Biochemist: The target is a cupin from Bacillota.

Its sequence is: MVRKTNVVAQQNVRGGEGTVEFHHILKEEELYGHGKLYAKVVLKPHSSIGMHQHVGNTEPYFVLKGTGVFVDNDGSRTEVHSGDVCVIEPGQSHSMENNTDEDFEMMALIYNEAAK

The starting minibinder, 74 residues long, is: QEREEELRRLRRERRAVRRINRQLNNLFRYFARQLAETGSPRARRMVATLLRLLAFFSQIDDELEDRIREVERQ

Predicted structure:
């Protein structure tokens, strides 16, 4: 089957600023209990996903377009661009900021540790 | 009904938690910047404490989201 993504816009994601759009690649049930999210994530201008912890899972980011600031588990900040991969370990926290006047786009996947 | 009342309560609680998270994120951004600019031991301790608080409230937000989705499916 072939379909378009389902787009959901949210405000203040994880206590961040502004608007984040989730272009869902999969519905949660289509991850079959192995994860929570597979989506293209668009941070609108001056928008962010607030600092948050992943427990029992992790969420790599793969940057598609724009300039972001990735905030790692220790609070360190790194400017990121198309092609960059942002990774944390399960149990760690992270955030992403778009401090520019253009859209910032990345892929996000939340997948579980091997847990039962 | 009871389901609708529970959803309203859960959503109200989630809004309160998200408001707390916004304030904690604002403080975190401020002290993280101070730490990067100065290397201050005080800023380092503040960043470490704020990370623990953000971790705690982010888990409460996740739990509330999961419960809301469960109730919505009923």
């Amino acid at each position: 089957m072939v379909r378009k993504t389902n787009v959901v816009a949210q405000q203040n994601v994880r206590g961040g600023e502004g608007t984040v759009e989730f272009h869902h690649i999969l519905k949660e049930e289509e991850l079959y209990g192995h994860g929570k999210l597979y989506a293209k994530v668009v941070l609108k201008p001056h928008s962010s996903i607030g600092m948050h912890q992943h427990v029992g899972n992790t969420e790599p980011y793969f940057v598609l377009k724009g300039t972001g600031v990735f905030v790692d588990n220790d609070g360190s900040r790194t400017e990121v661009h198309s092609g960059d991969v942002c990774v944390i370990e399960p149990g760690q926290s992270h955030s992403m900021e778009n401090n520019t006047d253009e859209d910032f786009e990345m892929m996000a996947l939340i997948y579980n540790e091997a847990a039962k | 009904q009871e389901r609708e009342e529970e959803l309203r309560r859960l959503r109200r609680e989630r809004r309160a938690v998200r408001r707390i998270n916004r304030q904690l994120n604002n403080l975190f951004r401020y002290f993280a910047r101070q730490l990067a600019e100065t290397g201050s031991p005080r800023a380092r301790r503040m960043v470490a404490t704020l990370l623990r608080l953000l971790a705690f409230f982010s888990q409460i937000d996740d739990e509330l989201e999961d419960r809301i989705r469960e109730v919505e499916r009923q």

Where does it sit?

Structural biologist: Its two helices lie across the target's loops and strands, around target Arg14, Gly15 and the stretch from Gly50 to Val55. None of these binders has been made or assayed, so structures and outcomes alike are predictions.

Biochemist: What does the binder swap Asp62→Val do?

Structural biologist: It brings a large predicted loss. Asp62, on helix 2, forms a salt bridge with target Arg14, which valine cannot do. This candidate has no reliable pose, so the need for a polar partner is an inference.

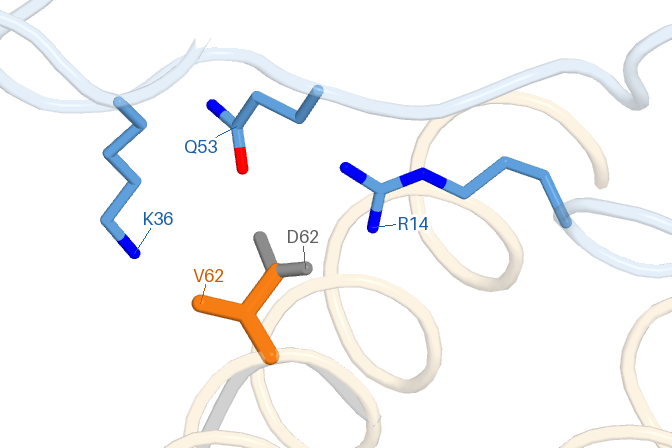
Asp62→Val is overlaid on the earlier pose, with the old side chain gray, the new one orange, and target Arg14, Lys36 and Gln53 blue. Dashes in these pictures mark polar contacts in a single prediction; the text goes by what most predictions agree on, which may be fewer bonds.

Biochemist: And Leu51→Lys?

Structural biologist: Predicted affinity falls sharply. Leu51, on helix 2, rests against target Met51. The lysine version cannot be placed confidently, but a charge probably suits that greasy contact poorly.

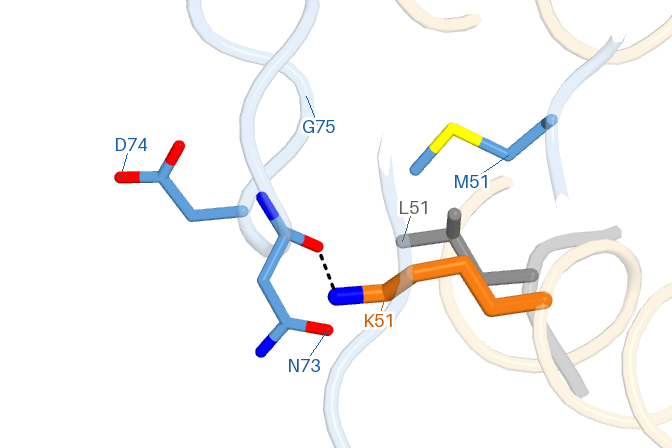
Leu51→Lys is shown with target Met51, Asn73, Asp74 and Gly75.

Biochemist: What about Arg18→Glu, on helix 1?

Structural biologist: It comes out level in the prediction. Arginine only grazes the target around Asn12, and glutamate just brushes Gly15, so little seems at stake. Binder Arg29 loses its salt bridge to target Glu97 without evident cost.

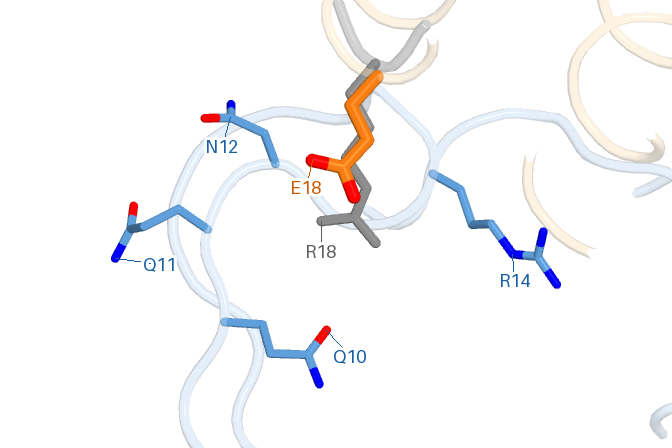
Arg18→Glu is shown with target Gln10, Gln11, Asn12 and Arg14.

Biochemist: How does Asn21→Met + Phe28→Leu fare?

Structural biologist: It underperforms badly in silico. On helix 1, Asn21 skims target Arg14 and Gly15, while Phe28 nestles against target Met51, Val71 and Gly75. Losing the ring may matter, but with paired swaps and no trustworthy pose, neither can take the blame.

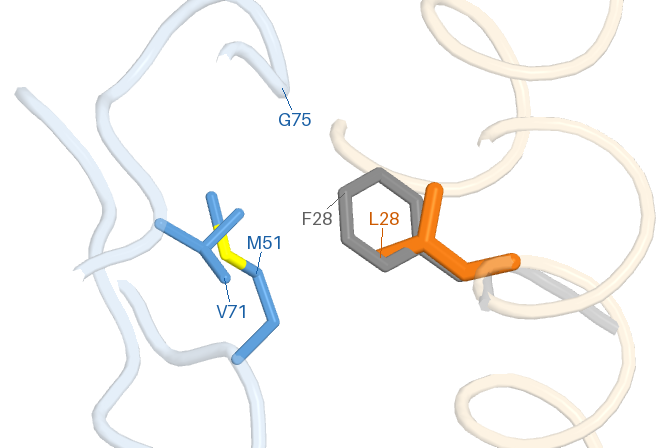
Phe28→Leu is overlaid on the earlier pose beside target Met51, Val71 and Gly75.

Biochemist: And Arg69→Ser, late in helix 2?

Structural biologist: Predicted affinity holds steady. The salt bridge to target Glu28 disappears, as does binder Arg29's to target Glu97, so both look dispensable here.

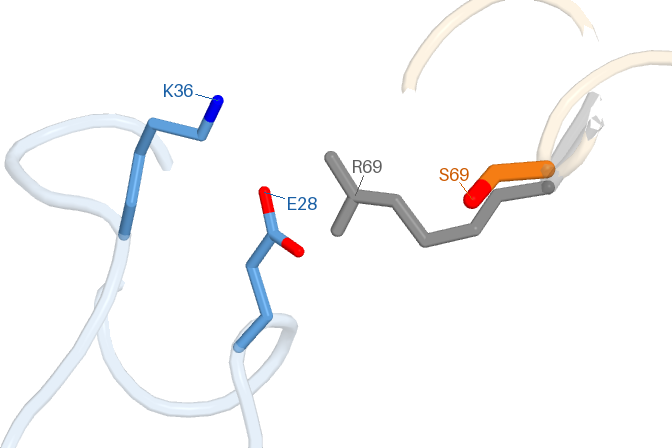
Arg69→Ser is shown with target Glu28 and Lys36.

Biochemist: What happens with Asn21→Tyr?

Structural biologist: It comes out far behind in the prediction. No dependable pose emerges, but a bulky ring may not fit where asparagine lightly meets target Arg14 and Gly15.

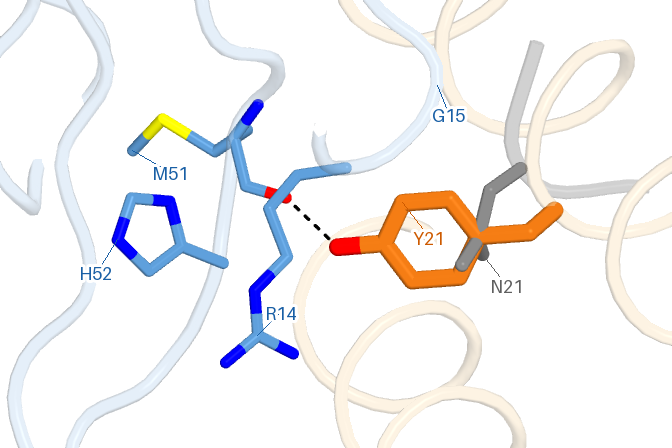
Asn21→Tyr is shown with target Arg14, Gly15, Met51 and His52.

Biochemist: And Phe28→Val?

Structural biologist: That is a predicted loss. Valine seems too short to reach the target's Met51 and Val71 patch. Binder Asn25 now leans on Met51 but loses its hydrogen bond to target Arg14's backbone, and binder Asp66 loses its salt bridge to target Lys36. The starting sequence remains the working design.

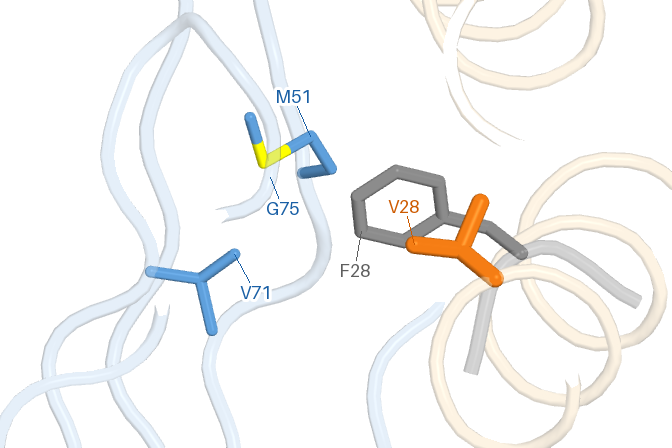
Phe28→Val is shown with target Met51, Val71 and Gly75.

Biochemist: What about Ala32→Ser, a turn further along helix 1?

Structural biologist: It comes out ahead in the prediction and becomes the working design. Alanine hardly reaches target Gly75, whereas serine's hydroxyl allows a hydrogen bond to target Arg77, the likely benefit. Nearby, binder Arg29 switches from target Glu97 to Glu17, and binder Arg33 takes up Glu97.

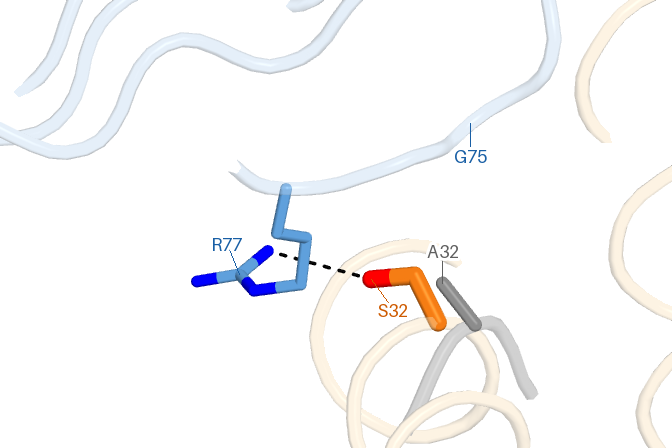
Ala32→Ser is shown with target Gly75 and Arg77.

Biochemist: And Arg18→Asn?

Structural biologist: Predicted affinity rises, and the swap is kept. In the working design, Arg18 hydrogen-bonds to target Gln11's backbone; asparagine bonds to that of Asn12 instead. Binder Asp61 also regains a salt bridge with target Arg14. A short, neutral amide may fit this loop better than either charged residue.

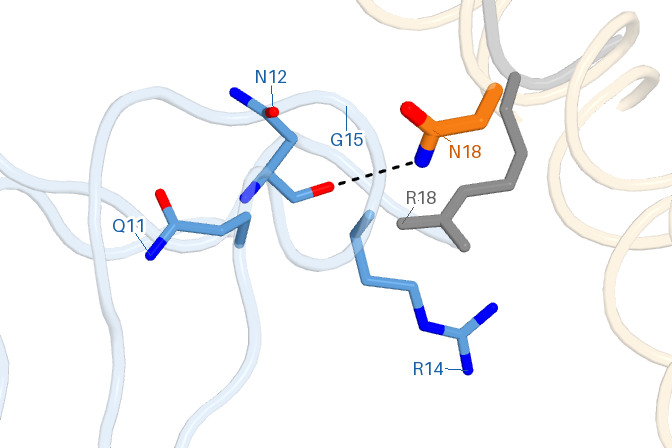
Arg18→Asn is shown with target Gln11, Asn12, Arg14 and Gly15.

Biochemist: What does Asn26→Arg do?

Structural biologist: It outperforms the working design in silico and replaces it. From helix 1, asparagine scarcely meets target Glu17, but the longer, positive arginine forms a salt bridge with it. Binder Asn25 adds a hydrogen bond to target Gly15's backbone, plausibly securing the same loop.

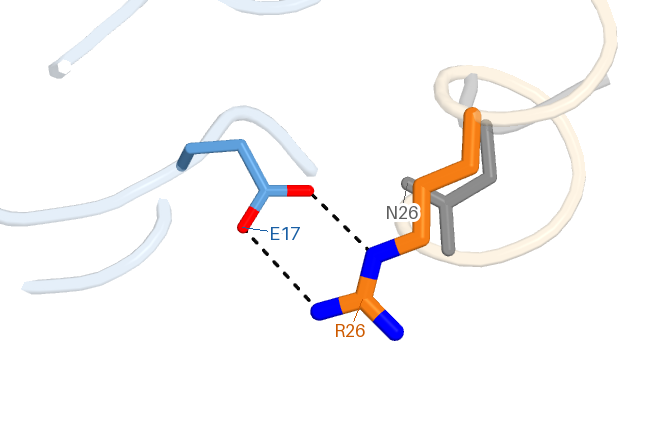
Asn26→Arg is shown with target Glu17.

Biochemist: How about Ser32→Asp?

Structural biologist: The prediction is essentially unchanged. Aspartate forms a salt bridge with target Arg77 and touches Gly75, but binder Arg33 stops resting on Arg77, perhaps offsetting that. Serine stays.

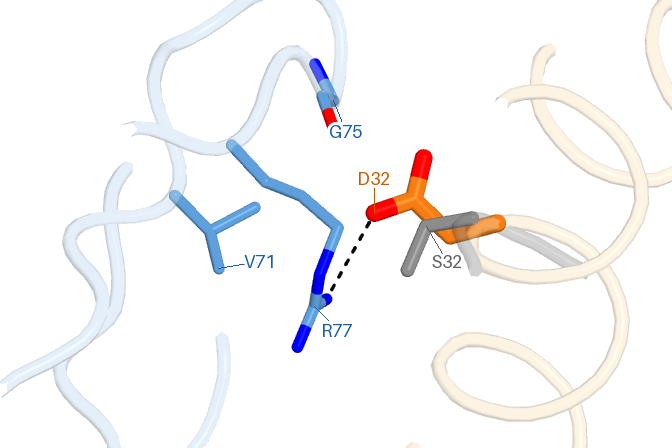
Ser32→Asp is shown with target Val71, Gly75 and Arg77.

Biochemist: And Ser32→Asn?

Structural biologist: This candidate ties in silico, so serine stays again. Asparagine bonds to target Gly75's backbone and lies against Arg77, while binder Asn18 and Asn25 lose their bonds to target Asn12 and Gly15. Contacts seem to be traded rather than added.

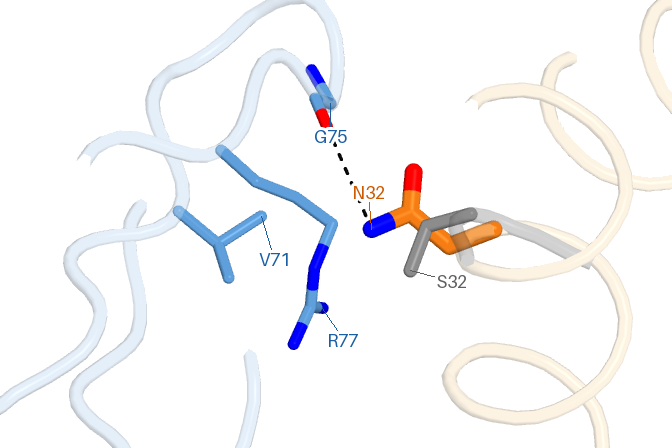
Ser32→Asn is shown with target Val71, Gly75 and Arg77.

Biochemist: What about Arg33→Asp + Asp62→Ser?

Structural biologist: Together they give a predicted gain, and both carry forward. Arg33, on helix 1, pairs with target Glu97 but crowds the positive Arg77; aspartate makes no lasting contact. Ser62 holds target Arg14 by a hydrogen bond in place of the salt bridge. Less repulsion may help, and serine keeps a polar link that valine cannot offer, but neither swap is isolated.

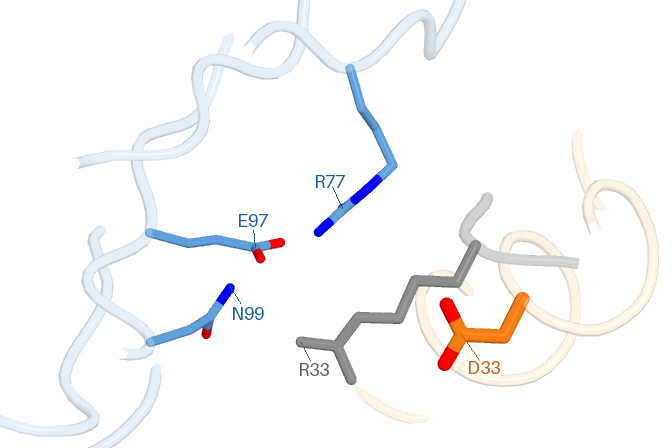
Arg33→Asp is shown with target Arg77, Glu97 and Asn99.

Biochemist: And Arg29→Glu?

Structural biologist: Predicted affinity falls. Arg29 also lies near target Arg77, but in the working design it forms a salt bridge with target Glu97. Glutamate engages neither, suggesting that the bridge now outweighs the repulsion, perhaps because binder Arg33 is gone.

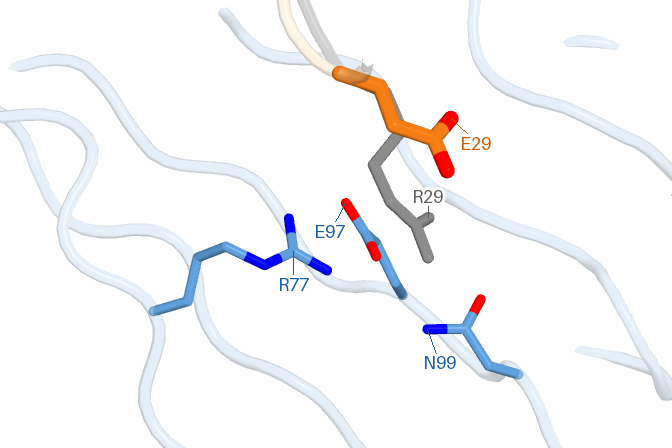
Arg29→Glu is shown with target Arg77, Glu97 and Asn99.

Biochemist: How does Asn25→Met + Leu51→Arg fare?

Structural biologist: The predicted loss is large. Methionine lies against target Gly50 and Met51 but forfeits asparagine's hydrogen bonds to the backbone of Arg14, Gly15 and Met51. Arg51 gives up leucine's contact with target Met51 and bonds to Asn73's backbone. Either change could be responsible.

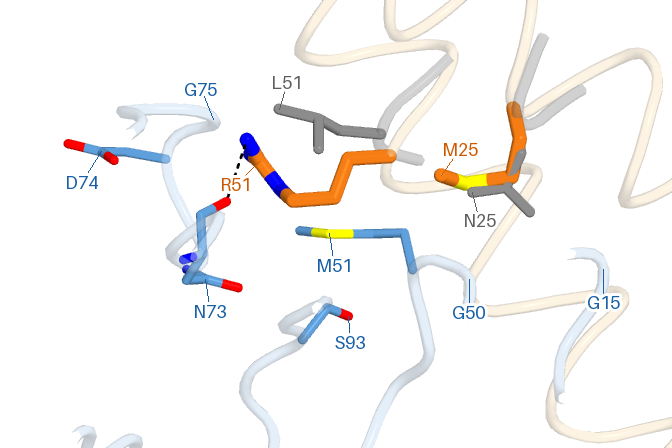
Asn25→Met + Leu51→Arg is shown with target Gly15, Gly50, Met51 and Asn73.

Biochemist: And Asn21→Met + Thr49→Arg?

Structural biologist: It draws level in the prediction and is not kept. Met21 settles against target Arg14, while position 49, on helix 2, has no stable contact either way. Binder Glu65 loses its salt bridge to target Arg14, and binder Arg29 gains a hydrogen bond to target Asn99. Methionine seems tolerable, which casts suspicion on Phe28→Leu in the earlier pair.

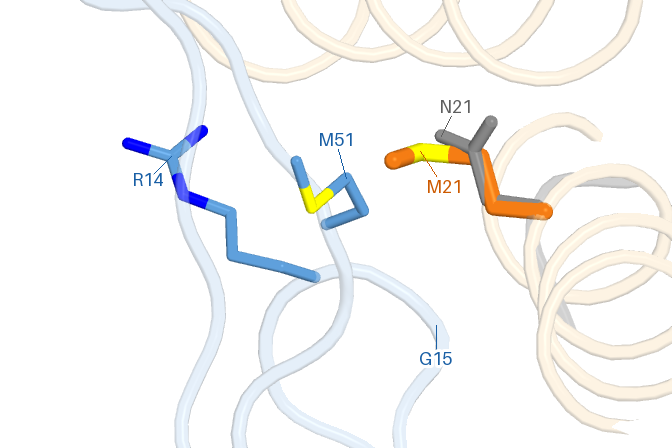
Asn21→Met is shown with target Arg14, Gly15 and Met51.

Biochemist: What does Asp61→Asn do?

Structural biologist: It underperforms in silico. Asp61, on helix 2, forms a salt bridge with target Arg14, which the similarly sized but neutral asparagine only brushes. The charge probably matters, though binder Leu51 and Gln59 also lose some packing.

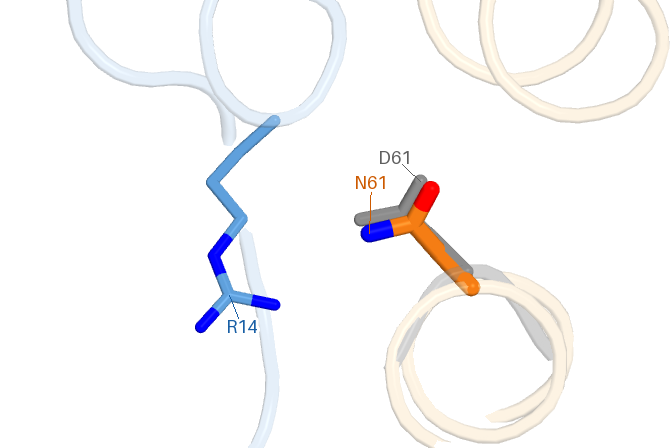
Asp61→Asn is shown with target Arg14.

Biochemist: Which design is best overall?

Structural biologist: The one carrying Arg18→Asn + Asn26→Arg + Ala32→Ser + Arg33→Asp + Asp62→Ser. It comes out far ahead of the start in the prediction, with a confidently modelled interface.

Its sequence is: QEREEELRRLRRERRAVNRINRQLNRLFRYFSDQLAETGSPRARRMVATLLRLLAFFSQIDSELEDRIREVERQ

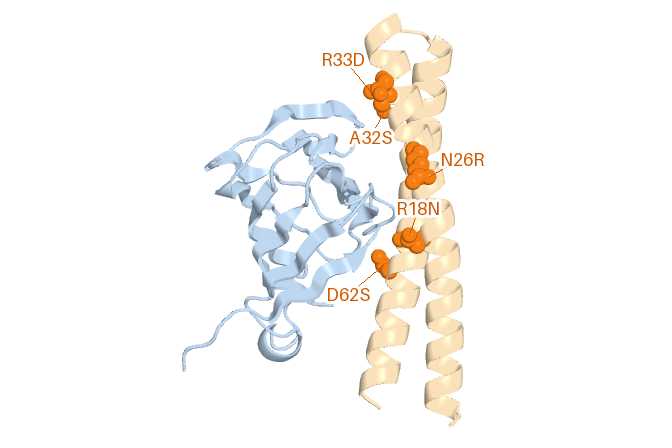
The final complex shows the target in pale blue and the binder in pale orange, with side chains that differ from the start as orange spheres.

Biochemist: So what does this target want from a binder?

Structural biologist: The predictions favor hydrophobic side chains against target Met51 and Val71, supplied by binder Leu51, Leu54 and the large ring of Phe28. Around them, they favor neutral polar groups that bond to the target's backbone: Asn18 and Asn25 on helix 1, and Ser58 and Gln59 on helix 2. Positions 54, 58 and 59 are never varied, so their case rests on contacts alone.

They also favor matched charges: binder Arg26 for target Glu17, Arg29 for target Glu97, and Asp61, with a polar neighbor at 62, for target Arg14. At binder position 32, serine, aspartate and asparagine do about equally well, although serine's bond to target Arg77 is not among the final model's steady contacts.

They argue against a positive charge at binder position 51, a smaller side chain at 28, tyrosine at 21, valine at 62, reversing the charge at 29 and neutralizing it at 61.